The starting design is a nanobody, modelled against a largely helical face of the PCF11 protein from Saccharomyces cerevisiae. The structures and outcomes described here are computed predictions that no experiment has verified.

Target sequence: MDHDTEVIVKDFNSILEELTFNSRPIITTLTKLAEENISCAQYFVDAIESRIEKCMPKQKLYAFYALDSICKNVGSPYTIYFSRNLFNLYKRTYLLVDNTTRTKLINMFKLWLNPNDTGLPLFEGSALEKIEQFLIKASAAALE

Starting nanobody: EVQLVESGGGLVQAGGSLRLSCVASGIPISSMFLAWYRQPPGNERDWVATIIGGYATYADSVKGRFTVSRDNAKNTLYLQMNSLEPEDTATYYCWDIRRGIWGQGTLVTVSS

Structure prediction before any mutation:
Amino acid sequence: MDHDTEVIVKDFNSILEELTFNSRPIITTLTKLAEENISCAQYFVDAIESRIEKCMPKQKLYAFYALDSICKNVGSPYTIYFSRNLFNLYKRTYLLVDNTTRTKLINMFKLWLNPNDTGLPLFEGSALEKIEQFLIKASAAALE
Amino acid sequence: EVQLVESGGGLVQAGGSLRLSCVASGIPISSMFLAWYRQPPGNERDWVATIIGGYATYADSVKGRFTVSRDNAKNTLYLQMNSLEPEDTATYYCWDIRRGIWGQGTLVTVSS
């Protein structure tokens, strides 16, 4: 990692650490950094995935909102990079959070399937298909 | 103790300009994550603009009309508001994102 990349990634991580609530100022700043620094994309993806894994359950949703904002507003390469681990991150988060948060995660997933009525999903179809199958099974178990 | 004091509000005609100031005390403004919010009469506070580490971002409703900036020597955050519309009428607040500290607000009234 060269010096300029280190500074930008450090700034991104410092700002991401402050995402402890649904903050439009923080999410829009992270999204702008992601848009302006495409060469750092894999590092930003790693940072957000690490945040999702490591932060308190009540804060995981806000890190997903940052993921969602970057993918919706910037798109490639983030939609490709996030697709690689999206199912595992989503499933693990869903299992750790309360029912109110699960509802918000489900609503966000529904929008990923057809985000602007274009018929084109936001993420790779195989990742979305796995999430859908997981949610179908989770819903069937709750009915028992 | 960290404090934020807004000023520069007033009555202005549609199409006019106004510059708001937010003076910070207690720490250097260069180390702060700062945002402008506004509260239209009878409504919730809405995000307007943010400045974090030299990165400025804006709500869609104000892009191209408003500019956020800092003067570190005066420890002051500015909001330059151009092409004002009656819909911009609100009490404007600066906000320290990290500490959750609000200023007292300054009223901007845009007449048609």
């Amino acid at each position: 990692m060269d010096h300029d990349t280190e500074v930008i990634v450090k700034d991104f991580n410092s700002i991401l650490e402050e995402l402890t609530f649904n903050s439009r100022p923080i999410i829009t700043t992270l999204t702008k950094l992601a848009e302006e620094n495409i060469s750092c994309a894999q590092y930003f993806v790693d940072a957000i995935e690490s945040r999702i894994e490591k932060c308190m359950p009540k804060q995981k949703l806000y890190a997903f909102y940052a993921l969602d904002s970057i993918c919706k507003n910037v798109g490639s390469p983030y939609t490709i990079y996030f697709s690689r681990n999206l199912f595992n991150l989503y499933k693990r988060t869903y299992l750790l959070v309360d029912n109110t948060t699960r509802t918000k995660l489900i609503n966000m997933f529904k929008l990923w399937l057809n985000p602007n009525d274009t018929g084109l999903p936001l993420f790779e179809g195989s990742a979305l298909e796995k999430i859908e199958q997981f949610l179908i099974k989770a819903s069937a178990a709750a009915l028992e | 103790e960290v404090q934020l004091v807004e000023s520069g509000g007033g009555l202005v005609q549609a199409g006019g300009s106004l510059r708001l100031s937010c003076v910070a005390s207690g720490i250097p403004i260069s180390s702060m994550f700062l945002a402008w919010y506004r509260q239209p009469p009878g409504n919730e506070r809405d995000w307007v603009a943010t400045i974090i580490g030299g990165y400025a971002t804006y709500a869609d409703s104000v892009k191209g009309r408003f500019t956020v900036s800092r003067d570190n020597a005066k420890n002051t955050l500015y909001l330059q508001m151009n092409s004002l519309e009656p819909e911009d009428t609100a009490t404007y607040y600066c906000w320290d994102i990290r500490r959750g500290i609000w200023g007292q607000g300054t009223l901007v009234t845009v007449s048609s």

Numbering runs sequentially along each chain, with no antibody scheme. The binder's Tyr37, Trp47, Thr50 and Ile97 surround the target's Pro25. In CDR2, Ile52 lies against the target's Ile15 and Thr29, while Tyr55, Thr57 and the backbone of Ala56 hydrogen-bond to the target's Asp11, Thr28 and Lys32, respectively. Phe33 of CDR1 meets the target's Ile15 and Glu18. In CDR3, Trp95 touches the target's Phe21 and Arg98 forms a salt bridge with Glu18. Each mutant is made from, and compared with, the incumbent, the best design so far.

Problem: Hypothetically, would Ile52Val + Ala56Val make this binder worse or better at binding the target?

Solution: Worse, the model predicts, so the starting design stays. Val52 still touches the target's Ile15 and Thr29, and Val56 keeps the backbone hydrogen bond to Lys32. The unchanged contacts offer no explanation, and neither mutation can be blamed alone.

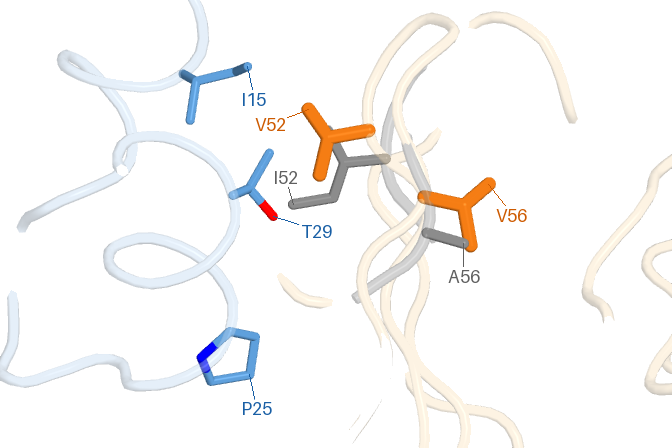
Ile52Val + Ala56Val near the target's Ile15, Pro25 and Thr29, with old side chains gray, new ones orange and target residues blue. Each close-up shows one of several predicted models, with close polar atoms joined by dashes; the text goes by what most predictions agree on, which may be fewer bonds.

Problem: Rate Tyr55Asp as a modification to the binder's predicted binding.

Solution: Very harmful, most likely, and it is dropped. Tyr55 hydrogen-bonds to the target's Asp11 and leans on Leu33, whereas the mutant cannot be placed reliably on the target. Aspartate removes the ring and brings a negative charge toward an acidic residue, and either could be costly.

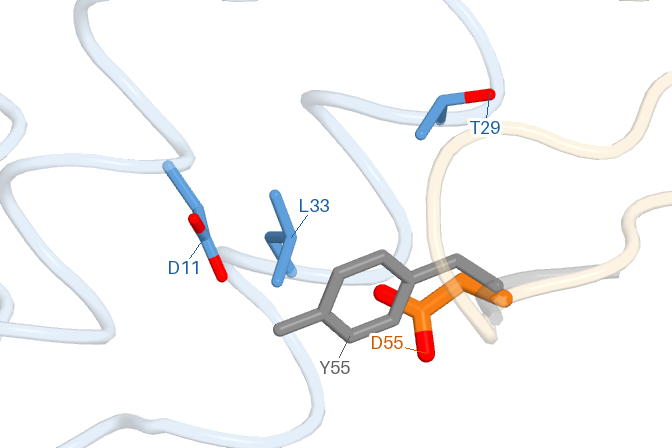
Tyr55Asp laid onto the earlier design's pose, with the target's Asp11, Thr29 and Leu33.

Problem: Should I prioritize Gly100Gln when choosing which binders to make?

Solution: Yes, predicted binding rises, and this mutant becomes the incumbent. Gly100, in CDR3, has no lasting contact with the target. Glutamine reaches the target's Phe21, while the binder's Trp95 loses touch with it. The new side chain may cover this aromatic ring more effectively.

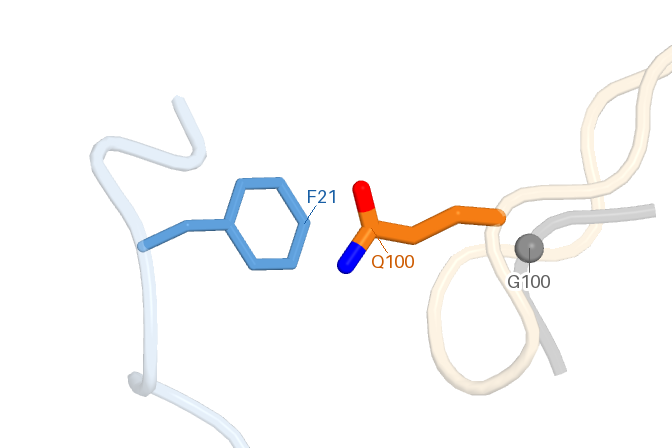
Gly100Gln beside the target's Phe21.

Problem: What does Ile52Leu do to binding in the model?

Solution: It weakens predicted binding and is set aside. Leucine keeps the target's Ile15 and Thr29 and adds Ile26. The binder's Thr57 gains a hydrogen bond to Thr29 and Trp95 returns to Phe21, but Tyr55 loses both its contact and its hydrogen bond with the target's Asp11. Moving the side chain's branch point may unsettle the rest of CDR2.

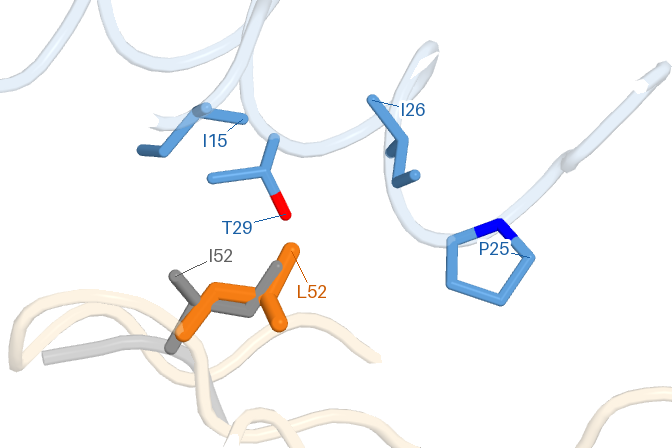
Ile52Leu among the target's Ile15, Pro25, Ile26 and Thr29.

Problem: Could you let me know whether Ile52Trp + Tyr55Leu is expected to improve or spoil binding?

Solution: It is expected to spoil it badly, so the incumbent stands. Trp52 leaves the target's Thr29 and lies against Ser14 and Ile15. Leu55 keeps the target's Leu33 but loses Asp11, having no hydroxyl to offer, and the binder's Ala56 loses its bond to Lys32. Tryptophan may be too bulky here, though the two effects cannot be separated.

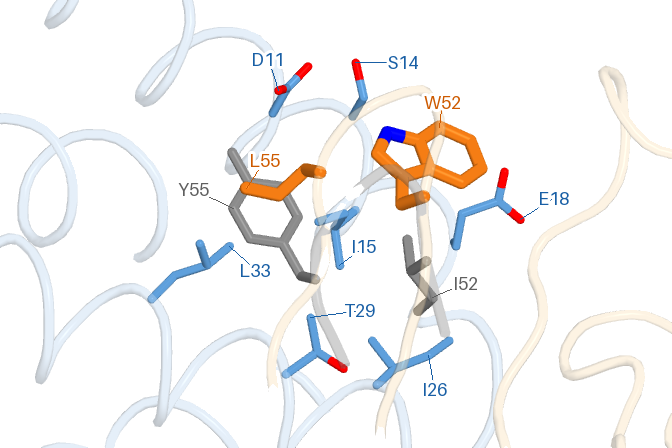
Ile52Trp + Tyr55Leu with the target's Asp11, Ser14, Ile15, Glu18, Ile26, Thr29 and Leu33.

Problem: State whether Arg98Lys is favourable or unfavourable for predicted binding.

Solution: Favourable in the model, and it joins Gly100Gln in the incumbent. Arginine touches the target's Glu18 and forms a salt bridge with it. Lysine keeps the contact and the positive charge, but not the bridge. The contacts do not explain the gain, although they suggest that this bridge is dispensable.

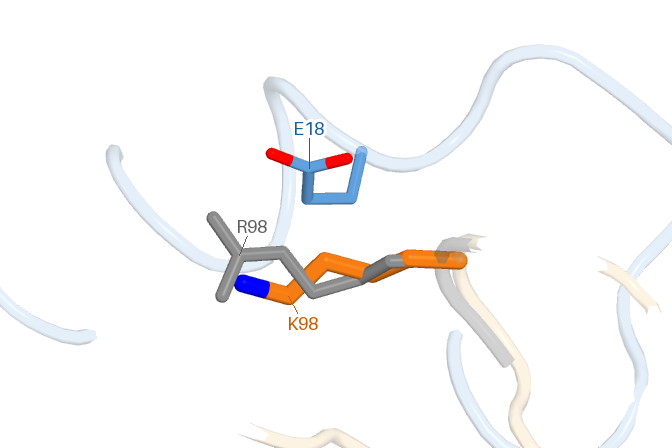
Arg98Lys next to the target's Glu18.

Problem: Hypothetically, would Thr57Asp make this binder worse or better at binding the target?

Solution: Far worse, by prediction, and it is discarded. Thr57 rests against the target's Lys32, and aspartate adds a salt bridge to that contact. However, the binder's Ala35 and Tyr37 lose the target's Pro25, and Trp47 loses Arg24. Despite new contacts from the binder's Phe33 to Ile26 and Ile52 to Pro25, the charge pair seems to come at the expense of the framework's fit.

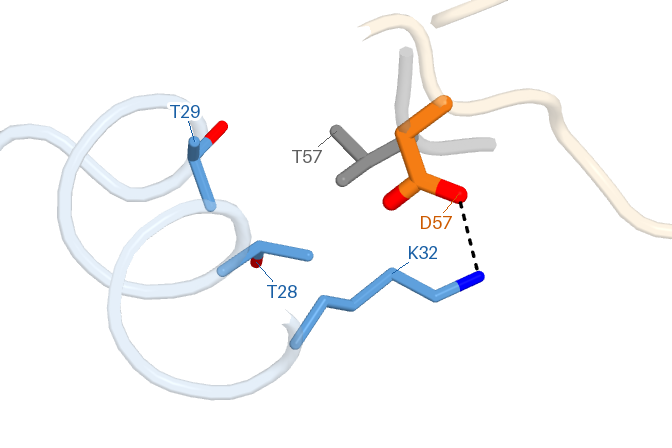
Thr57Asp with the target's Thr28, Thr29 and Lys32.

Problem: Rate Thr57Glu as a modification to the binder's predicted binding.

Solution: Very harmful, most likely, so threonine stays. Glutamate also touches the target's Lys32, but forms no salt bridge and comes close to the like-charged Glu36. The binder's Ala35, Tyr37 and Trp47 lose the same contacts as with aspartate. Repulsion may contribute, but this shared disturbance better accounts for both acids.

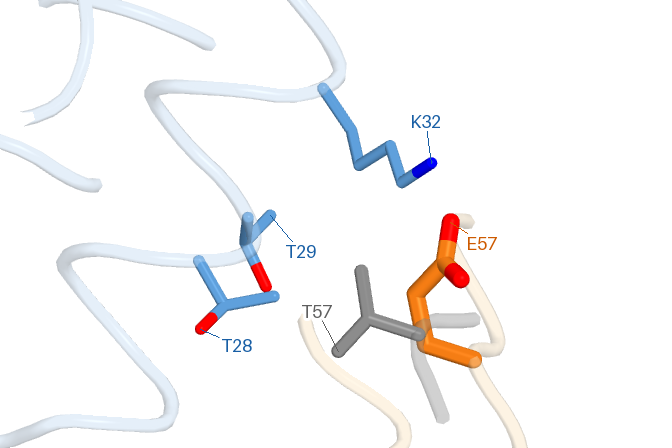
Thr57Glu with the target's Thr28, Thr29 and Lys32.

Problem: Should I prioritize Thr57Tyr + Ile97Tyr when choosing which binders to make?

Solution: No, deprioritize it; predicted binding falls sharply. In the incumbent, Thr57 meets the target's Lys32, and Ile97 sits against Pro25 and Ile26. With both tyrosines, the model finds no dependable arrangement of the complex. Large rings might crowd either site, but the pair cannot show which.

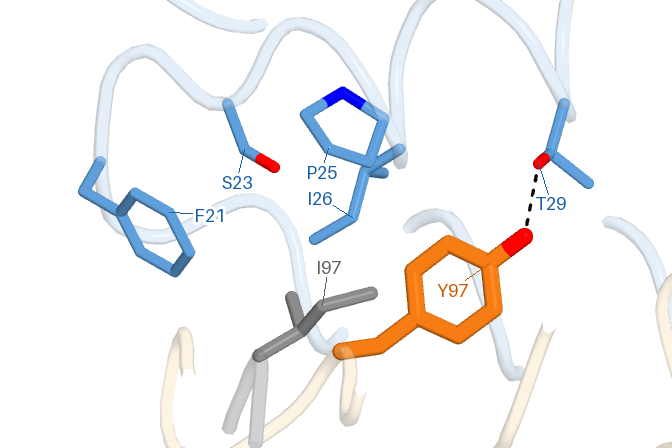
Ile97Tyr with the target's Phe21, Ser23, Pro25, Ile26 and Thr29.

Problem: What does Tyr55Phe + Thr57Asp do to binding in the model?

Solution: It greatly weakens predicted binding and is not kept. The incumbent's Tyr55 touches the target's Asp11, Ile15 and Leu33, and its Thr57 touches Lys32, but the mutant's position is too uncertain to read contacts from. Phenylalanine lacks the hydroxyl for bonding to Asp11, yet Thr57Asp is very damaging alone, so the hydroxyl's worth remains unclear.

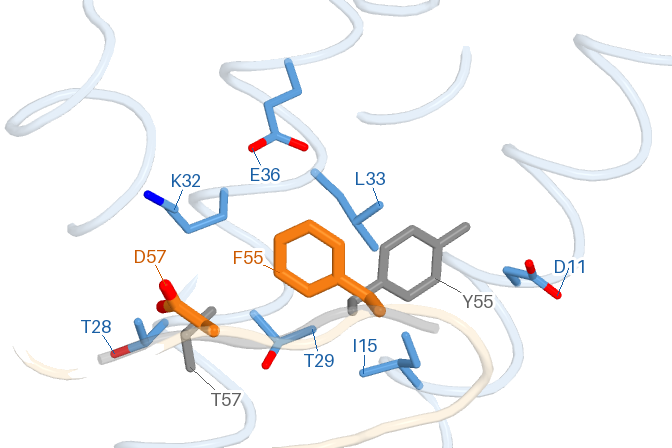
Tyr55Phe + Thr57Asp with the target's Asp11, Ile15, Thr28, Thr29, Lys32, Leu33 and Glu36.

Problem: I would appreciate knowing whether Gly53Tyr + Ile97Val is expected to improve or spoil binding.

Solution: It is expected to improve it, and both mutations enter the incumbent. Gly53, in CDR2, makes no consistent contact, whereas tyrosine spreads across the target's Asp11, Ser14 and Ile15. Val97 retains the target's Pro25 and Ile26. The binder's Tyr55 gains Thr29, while Ala56 gives up its bond to Lys32. Covering more of the helix is a plausible benefit, but neither mutation is tested alone.

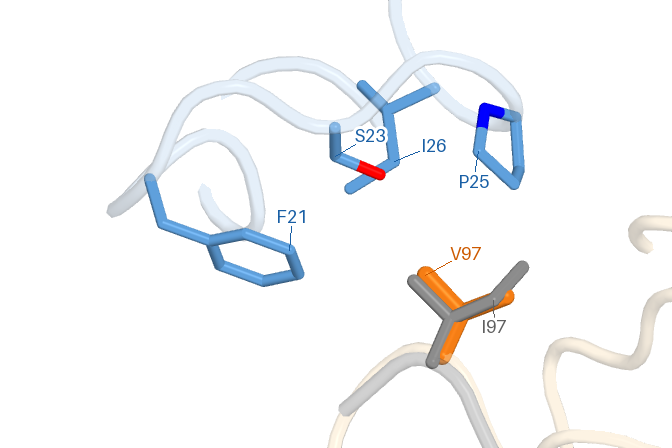
Ile97Val with the target's Phe21, Ser23, Pro25 and Ile26.

Problem: State whether Ala35Val is favourable or unfavourable for predicted binding.

Solution: Unfavourable in the model, so alanine remains. Either side chain at this CDR1 position touches the target's Pro25, but with valine the binder's Tyr37 and Trp47 both lose that proline, and Tyr55 loses Thr29. New contacts with the target's Phe21, Ile26 and Thr28 do not compensate. The extra methyl groups probably nudge Pro25 away from its aromatic neighbours.

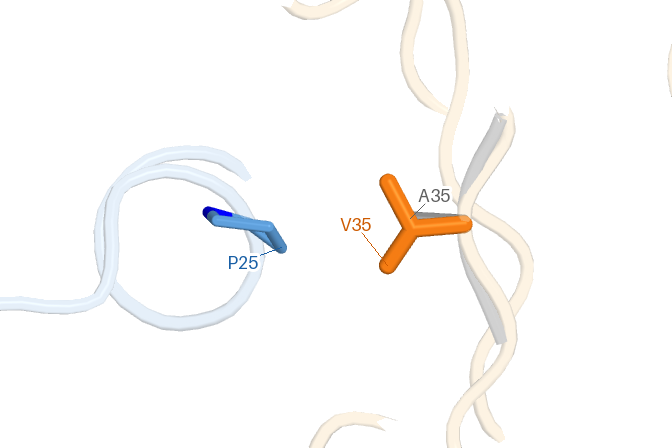
Ala35Val against the target's Pro25.

Problem: Hypothetically, would Thr50Met make this binder worse or better at binding the target?

Solution: Much worse, the model predicts, and the incumbent holds. Methionine, like threonine, contacts the target's Pro25. The binder's Ala56 and Thr57 gain hydrogen bonds to the target's Lys32 and Thr29, but Ala35 loses Pro25, Ile52 loses Ile26 and Tyr55 loses Ile15. A long side chain here appears to disrupt the hydrophobic fit.

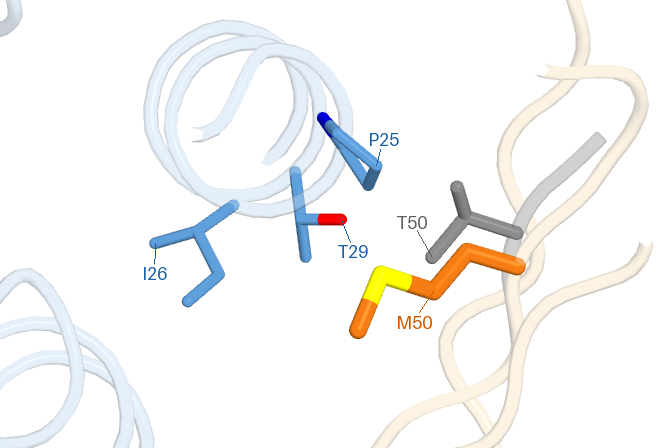
Thr50Met with the target's Pro25, Ile26 and Thr29.

Problem: Rate Tyr53Phe as a modification to the binder's predicted binding.

Solution: Neutral, most likely, so tyrosine is retained. Phenylalanine covers the same target residues, Asp11, Ser14 and Ile15. Whatever this position contributes seems to come from the ring, with little need for the hydroxyl.

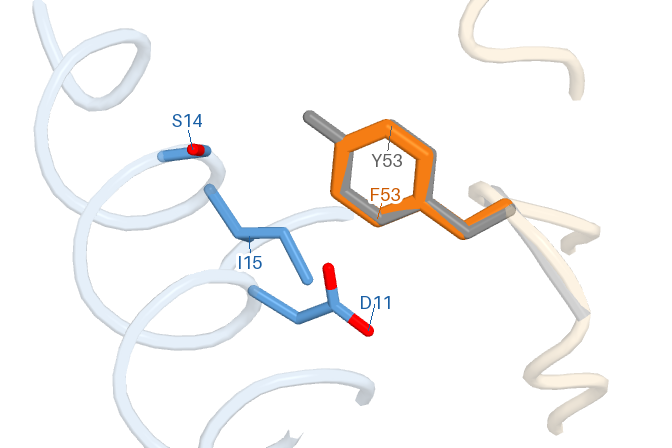
Tyr53Phe over the target's Asp11, Ser14 and Ile15.

Problem: Should I prioritize Tyr55Ser when choosing which binders to make?

Solution: No, deprioritize it; predicted binding falls. Tyr55 hydrogen-bonds to the target's Asp11 and also meets Ile15, Thr29 and Leu33, whereas serine only grazes Thr29 and Lys32. The binder's Ala56 recovers its bond to Lys32, but Tyr53 loses the target's Ser14. A hydroxyl on so short a side chain apparently cannot replace tyrosine's reach and surface.

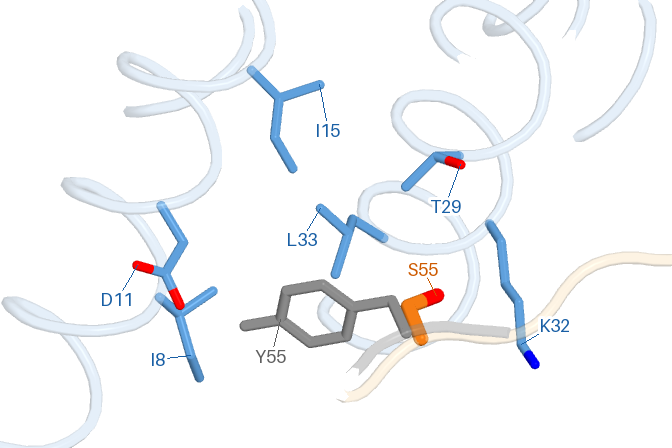
Tyr55Ser with the target's Ile8, Asp11, Ile15, Thr29, Lys32 and Leu33.

The best design overall carries Gly53Tyr + Ile97Val + Arg98Lys + Gly100Gln. It is predicted to bind far better than the start, and its interface is modelled with confidence.

Final nanobody: EVQLVESGGGLVQAGGSLRLSCVASGIPISSMFLAWYRQPPGNERDWVATIIYGYATYADSVKGRFTVSRDNAKNTLYLQMNSLEPEDTATYYCWDVKRQIWGQGTLVTVSS

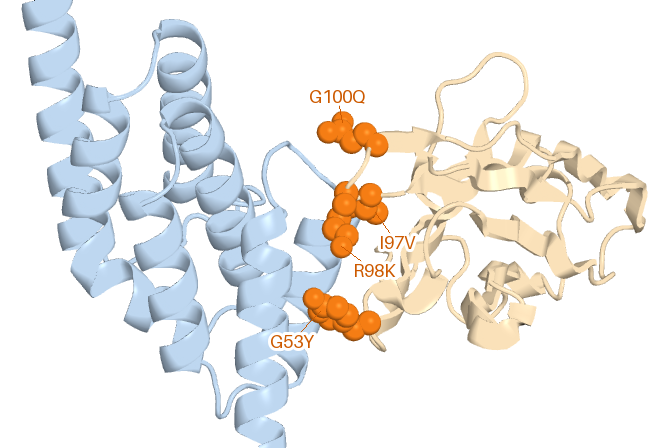
The whole final complex, with the target pale blue, the binder pale orange and the side chains that differ from the start as orange spheres.

Against this target, the predictions favor a close fit around its Pro25, provided by the binder's small Ala35 and Thr50, aromatic Tyr37 and Trp47, and compact, hydrophobic Val97. Over the target's Asp11, Ile15, Thr29 and Leu33, they favor Ile52 and Tyr55, with a tyrosine or phenylalanine ring at 53. They also favor neutral Thr57 beside the target's Thr28 and Lys32, Phe33 and Lys98 at its Glu18, and Gln100 against its Phe21.

The changes they disfavor are added bulk at binder positions 35 and 50, reshaping Ile52, shortening Tyr55 and placing an acid at 57. In these models, a new salt bridge or hydrogen bond does not pay when the snug contacts around the target's Pro25 are lost.